Engineer: The target is a 4'-phosphopantetheinyl transferase domain-containing protein from Amycolatopsis.

Target sequence: MTTLVGVDALRVAELDLLARRGWFLKFLFSQEEIDDLATAGSVCLACRFAAKEAVLKMLRTCLSGSVPPAQIVLRRSGAGATSVELRGAASERARALGIERVDVSISCERGLVIAVALGTA

Starting nanobody: QVQLVESGGGSVQAGGSLRLSCAASGYTLSRATMGWFRQAPGKEREGVAALLTFVGRGYYADSVKGRFTVSLDNAKNTVYLQMNSLKPEDTALYYCAALLGRLQPTLPPEEYNYWGQGTQVTVSA

Computed backbone of the complex, before any changes:
Amino acid sequence: MTTLVGVDALRVAELDLLARRGWFLKFLFSQEEIDDLATAGSVCLACRFAAKEAVLKMLRTCLSGSVPPAQIVLRRSGAGATSVELRGAASERARALGIERVDVSISCERGLVIAVALGTA
Amino acid sequence: QVQLVESGGGSVQAGGSLRLSCAASGYTLSRATMGWFRQAPGKEREGVAALLTFVGRGYYADSVKGRFTVSLDNAKNTVYLQMNSLKPEDTALYYCAALLGRLQPTLPPEEYNYWGQGTQVTVSA
């Protein structure tokens, strides 16, 4: 049974100036995610950033690595949980590591975001 | 406590190359804005290059664009400045600096919280 974990933490304020930059949004997000984020505030952006970082760490890589963050597609369920769909290089990396499912949990309190990514076979 | 140590300075003839290193301790550079600065005698310190380490995106002063490249080695927690096609005008004391707590592309030196001691680069005609 293969289990991999990635964790990321950041302060929302770390991203305040980048949140306004179109290139940054296009770097991080698929077009579908951008459409979903049209009205999102800084907290939503920071949560998704931390979640993608956690997934990349679980995949043993980083934002500047070979897996584009936009290929880690995040969606909210009706219960507020976050589901993860891996595409392209992200999917191939997960398969190479023996990972078939990815789950993410995100918490934010007083401007601090923590995201945990769990990959299982 | 964040500490930055530059190395790789020296003397080279015009047209030559040097690679400066900035090793960090007390902080992992994978999520930072790192800057390279230089100061020639009698002049103010000026921004040369900046790196948003988490995306691998470099920003450069016009005077060095196309000749200098900034990069990160995560395993060594070290930022590099590769300087090619060096000119006598590049002669200066070069500094590495870090901006922590905010992520933004910036070259003004007053934005940076942590500084190294500097390494000398001398380019002879």

Analyst: All structures and outcomes here come from computation, not from experiment.

Engineer: Numbering each chain sequentially, the first variant has the nanobody swaps S30→R in CDR1 and F54→I in CDR2. What happens?

Analyst: S30 has no stable partner, while F54 lies against target L18, F24, F49 and L63 and shares a backbone hydrogen bond with S64. The variant is a better predicted binder and becomes the baseline. R30 forms salt bridges with target D8 and E53, despite the positive K57 nearby, and I54 keeps F24 and F49. The added charge pairing may explain the gain, though neither swap is isolated.

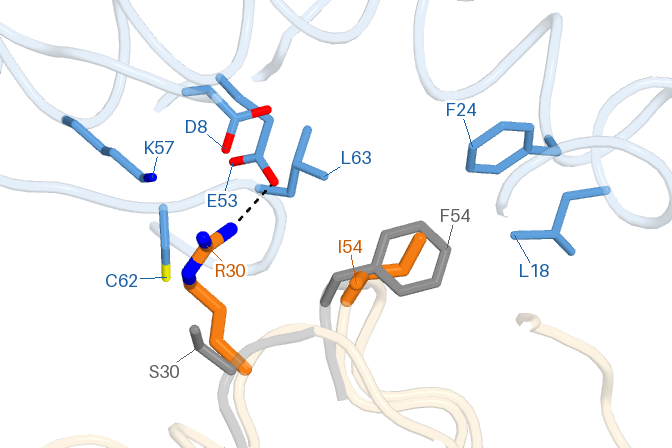
S30→R and F54→I near target D8, F24, E53 and K57, with old side chains gray, new ones orange and target residues blue. Only one of the repeated predictions is pictured each time, with dashes for its possible hydrogen bonds; the text follows the consensus of the predictions, so the two can differ.

Engineer: What about P105→E in CDR3?

Analyst: P105 makes no lasting contact. Glutamate gives a better predicted binder and is carried forward. It pairs with target R21 and rests against W23, so it probably helps by reaching a positive charge that proline cannot use.

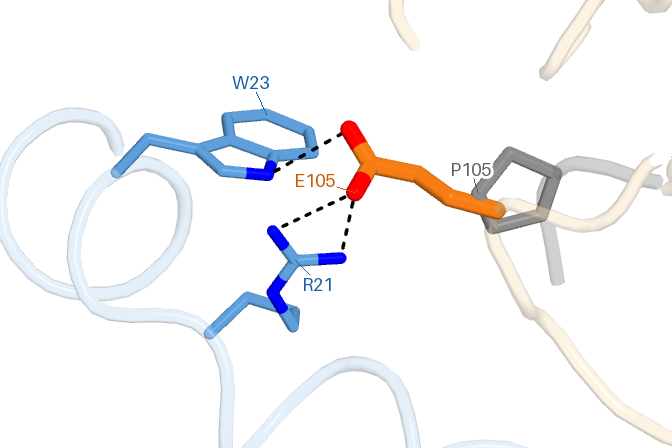
P105→E beside target R21 and W23.

Engineer: And R31→M in CDR1 with L103→Y in CDR3?

Analyst: R31 bridges to target D8 and E53 and hydrogen-bonds to the A9 backbone. L103 touches target L18 and bonds backbone to backbone with E14. This is a far poorer predicted binder, with no reliable placement on the target. Losing arginine's charge is a plausible cause, but tyrosine's bulk could also contribute.

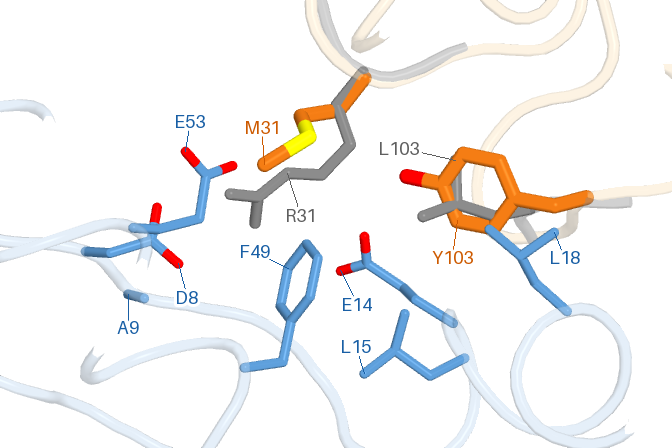
R31→M and L103→Y, overlaid on the baseline pose near target D8, E14, L18 and E53.

Engineer: How does V55→L in CDR2 fare?

Analyst: V55 sits against target W23 and F27. Predicted binding is about unchanged, so valine stays. Leucine also reaches target F24 and L63, but the wider contact brings no clear benefit in this background.

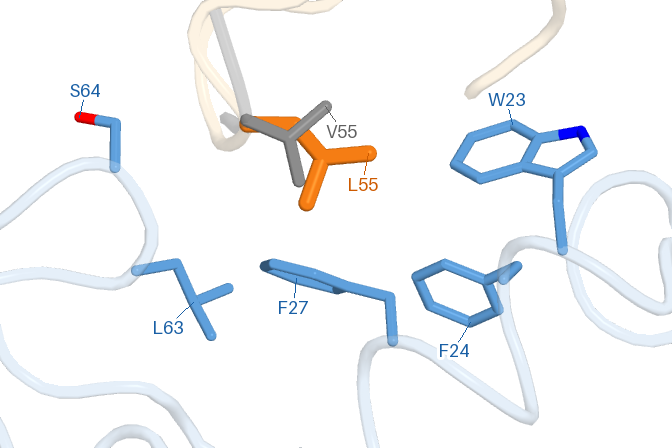
V55→L among target W23, F24, F27 and L63.

Engineer: Suppose CDR2 takes L52→Y and Y59→M?

Analyst: L52 nestles against target L18 and W23, and Y59 has no consistent contact. The pair makes a much poorer predicted binder, whose position is uncertain. Tyrosine may be too large for leucine's space, or Y59 may support the nanobody's own structure.

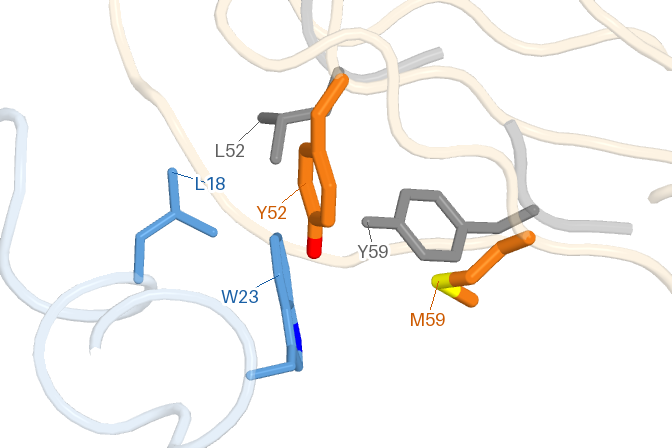
L52→Y and Y59→M, with target L18 and W23.

Engineer: What comes of combining R31→N, V55→W, Q104→L and E105→T?

Analyst: On the target, R31 pairs with D8 and E53, V55 meets W23 and F27, Q104 leans on L17, and E105 pairs with R21. The result is a far poorer predicted binder. Its contacts cannot be assigned with confidence. Lost salt bridges and crowding by tryptophan are both possible causes.

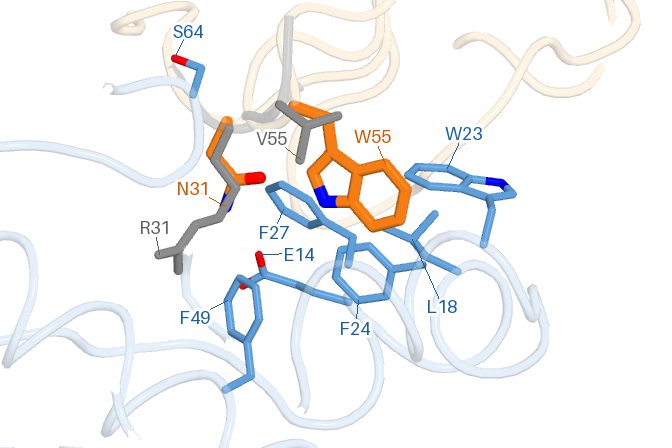
V55→W and R31→N, overlaid on the baseline pose near target E14, W23, F27 and F49.

Engineer: And A32→V alone, in CDR1?

Analyst: A32 has no regular contact with the target. The variant is a comparable predicted binder and is not kept. Valine finds no partner either, which probably explains the indifference.

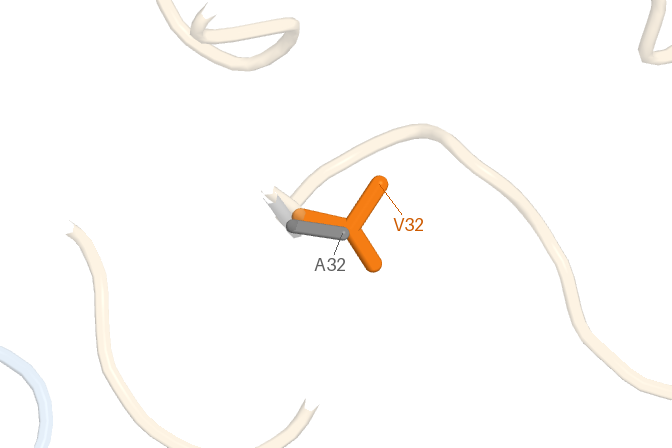
A32→V, with no target residue close enough to draw.

Engineer: What about R30→S, R57→Y, R102→F and E105→P together?

Analyst: R30 pairs with target D8 and E53, and E105 with R21. R57 in CDR2 lies on target W23, and R102 in CDR3 on L17. A much poorer predicted binder results, without a dependable bound structure. Undoing the salt bridges at 30 and 105 likely costs something, though the other swaps may share the blame.

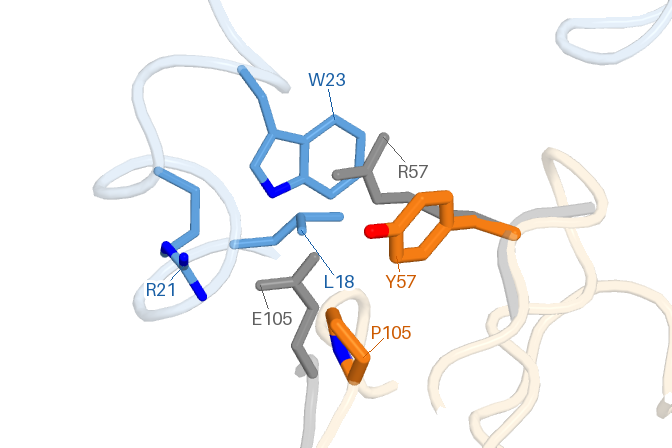
R57→Y and E105→P, overlaid on the baseline pose near target L18, R21 and W23.

Engineer: Within CDR3, what do G101→F and L103→I do?

Analyst: G101 only grazes target E14, while L103 bonds to the E14 backbone and touches L18. They yield a poorer predicted binder, so the baseline stands. The new residues make the same contacts, which leaves the loss unexplained. The loop might need glycine's flexibility or leucine's shape.

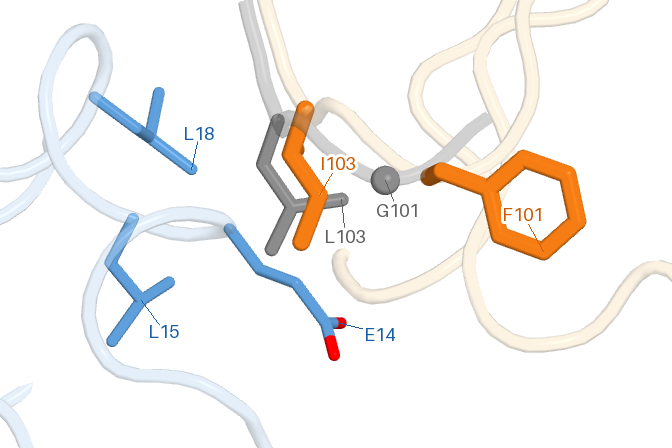
G101→F and L103→I beside target E14, L15 and L18.

Engineer: How about I54→V together with V55→L?

Analyst: I54 currently touches target F49 and L63, and V55 touches W23 and F27. This combination is a better predicted binder and the new baseline. L55 spreads across target W23, F24, F27 and L63, while V54 merely brushes E53, L63 and S64. Since V55→L alone changes little, shrinking residue 54 matters here, perhaps by letting leucine settle into the hydrophobic patch.

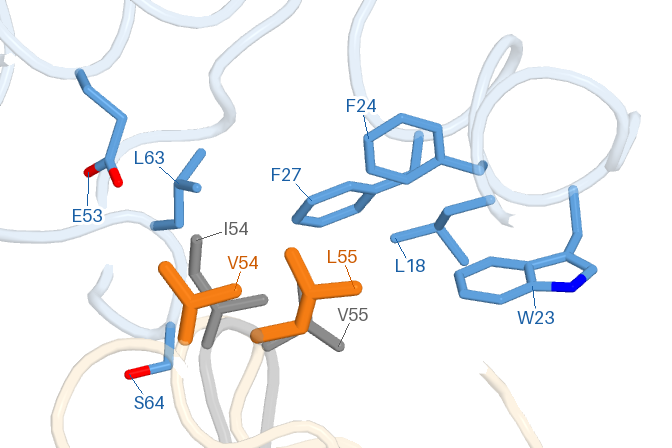
I54→V and V55→L near target W23, F24, F27, E53 and L63.

Engineer: What follows from A32→V, R57→Y, L99→K and P108→E?

Analyst: Of these, only R57 is in steady touch with the target, at W23. The variant is a better predicted binder, and all four swaps join the baseline. Y57 stays on W23, while V32 and the CDR3 residues K99 and E108 have no stable partners. Tyrosine may suit the tryptophan ring, but the contacts do not reveal which swap helps.

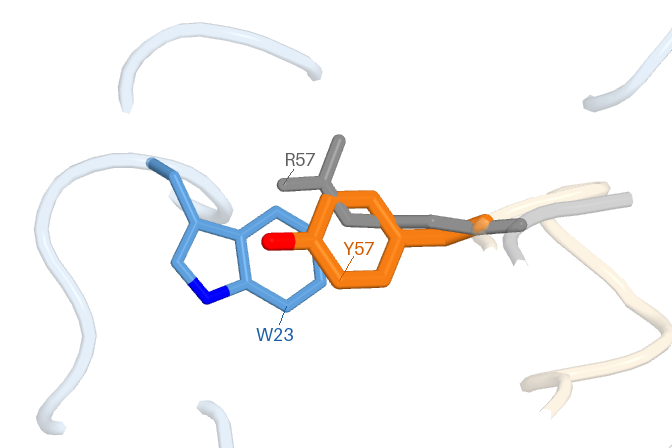
R57→Y beside target W23.

Engineer: And if the only swap is L55→A?

Analyst: L55 covers target W23, F24, F27 and L63. With alanine, the nanobody is a poorer predicted binder, so leucine stays. A55 retains W23 and F27 but misses F24 and L63, and binder R31 loses a salt bridge to target E14. A methyl group seems too small to fill this patch.

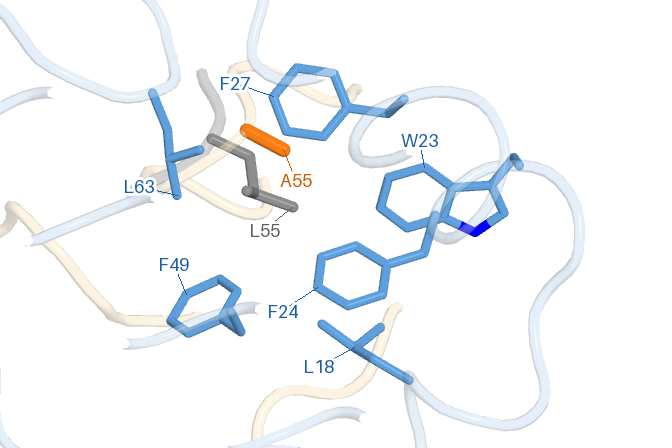
L55→A among target W23, F24, F27 and L63.

Engineer: What about a pair of tyrosines, R31→Y and L103→Y?

Analyst: In this baseline R31 engages target D8, E14, E53 and the A9 backbone, and L103 still meets E14 and L18. The variant is a far poorer predicted binder that cannot be placed reliably. Tyrosine presumably cannot replace a positive charge among those acids, although L103→Y again prevents a clean attribution.

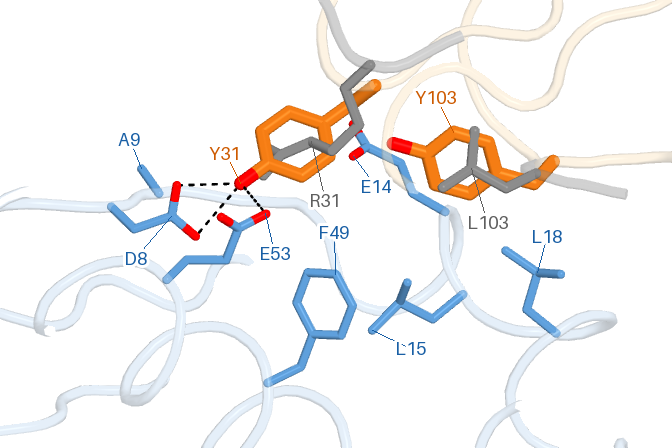
R31→Y and L103→Y near target D8, E14, L18 and E53.

Engineer: How do Y57→F and L103→G compare with the baseline?

Analyst: Y57 rests on target W23, and L103 on L18 beside its backbone bond to E14. Together the swaps give a much poorer predicted binder, with no trustworthy contacts to read. Phenylalanine keeps the ring, so the likelier cause is glycine, which removes a hydrophobic side chain and may loosen the loop.

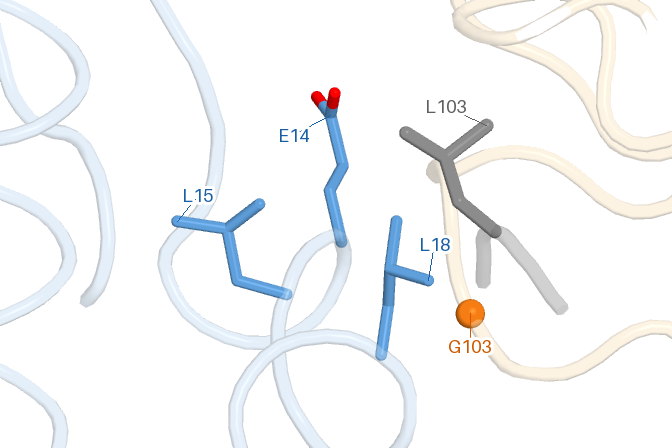
L103→G beside target E14, L15 and L18.

Engineer: Take V54→F, Y57→D, R102→F and E105→D. What is predicted?

Analyst: V54 skims the target, and Y57 lies on its W23. R102 pairs with target D16 and touches L17, while E105 pairs with R21 and hydrogen-bonds to W23. This is a far poorer predicted binder, and its docking is unresolved. Residue 102 loses its charge, and aspartate may be too short at 105 or too polar at 57. Phenylalanine fits at 54 in the starting design but might crowd L55.

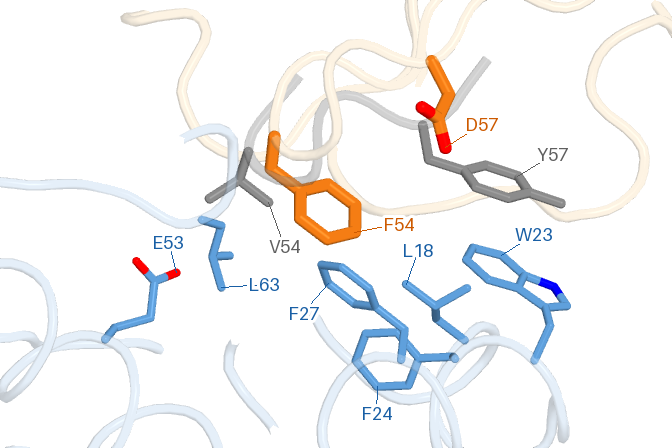
V54→F and Y57→D near target W23, F24, E53 and L63.

Engineer: And L55→E with G101→P?

Analyst: L55 occupies the patch of target W23, F24, F27 and L63, and G101 just reaches E14. The outcome is a much poorer predicted binder with no convincing bound arrangement. Burying a charge among aromatic rings is probably costly, and proline could also distort CDR3.

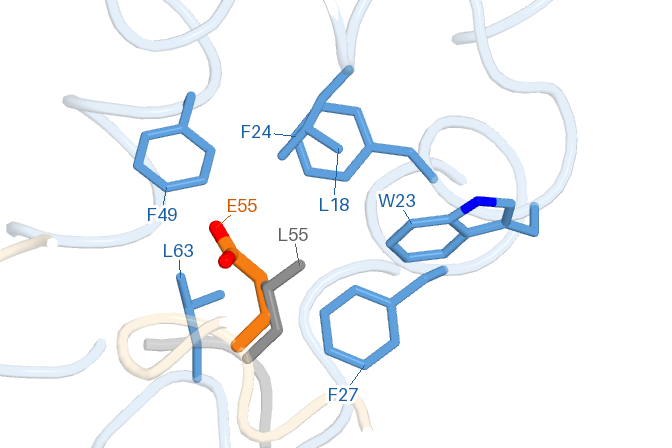
L55→E, overlaid on the baseline pose among target W23, F24, F27 and L63.

Engineer: What do L52→I and Y57→V change?

Analyst: L52 contacts target L18 and W23, and Y57 also meets W23. The variant is neither a clearly better nor a clearly poorer predicted binder, so the baseline holds. I52 and V57 keep the same partners, suggesting that nonpolar contact is enough and that 57 need not be aromatic.

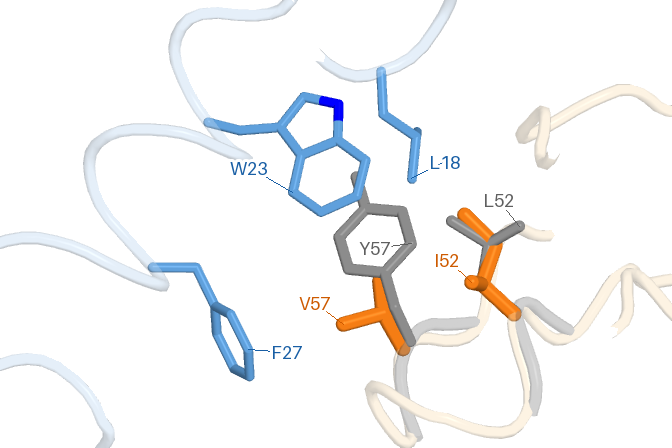
L52→I and Y57→V near target L18, W23 and F27.

Engineer: Which design is best overall?

Analyst: The one carrying S30→R, A32→V, F54→V, V55→L, R57→Y, L99→K, P105→E and P108→E. It is a far better predicted binder than the start, and its interface is modelled with confidence.

Final sequence: QVQLVESGGGSVQAGGSLRLSCAASGYTLRRVTMGWFRQAPGKEREGVAALLTVLGYGYYADSVKGRFTVSLDNAKNTVYLQMNSLKPEDTALYYCAAKLGRLQETLEPEEYNYWGQGTQVTVSA

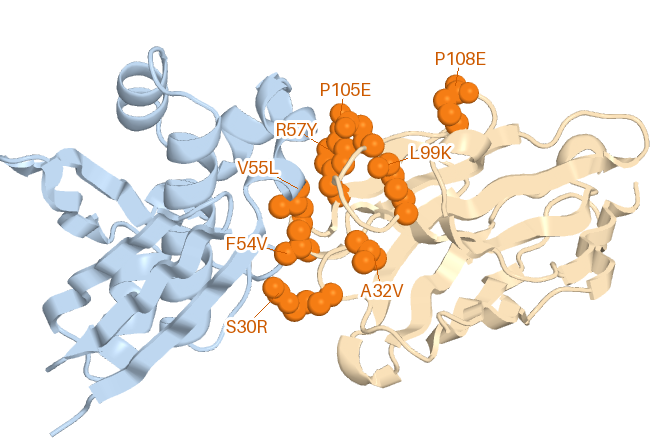
The whole final complex, with the target pale blue, the binder pale orange and side chains that differ from the start as orange spheres.

Engineer: So what does this target want from a binder?

Analyst: The predictions favor matched charges around a hydrophobic center. Binder arginines at 30 and 31 face target D8 and E53, with R31 also reaching E14. Binder R102 pairs with target D16, and E105 with target R21, a gain seen from that swap alone.

In the center, they favor leucine at 55 against target W23, F24, F27 and L63, with a small neighbor such as valine at 54. An aliphatic residue at 52 and tyrosine or valine at 57 cover target W23. Binder L103 holds target L18 and the E14 backbone, while Q104 rests on L17.

They disfavor alanine at 55. With less certainty, because the swaps come in groups, they also disfavor a charge at 55, removing the salt bridges, a bulky ring at 52, and replacing G101 or L103.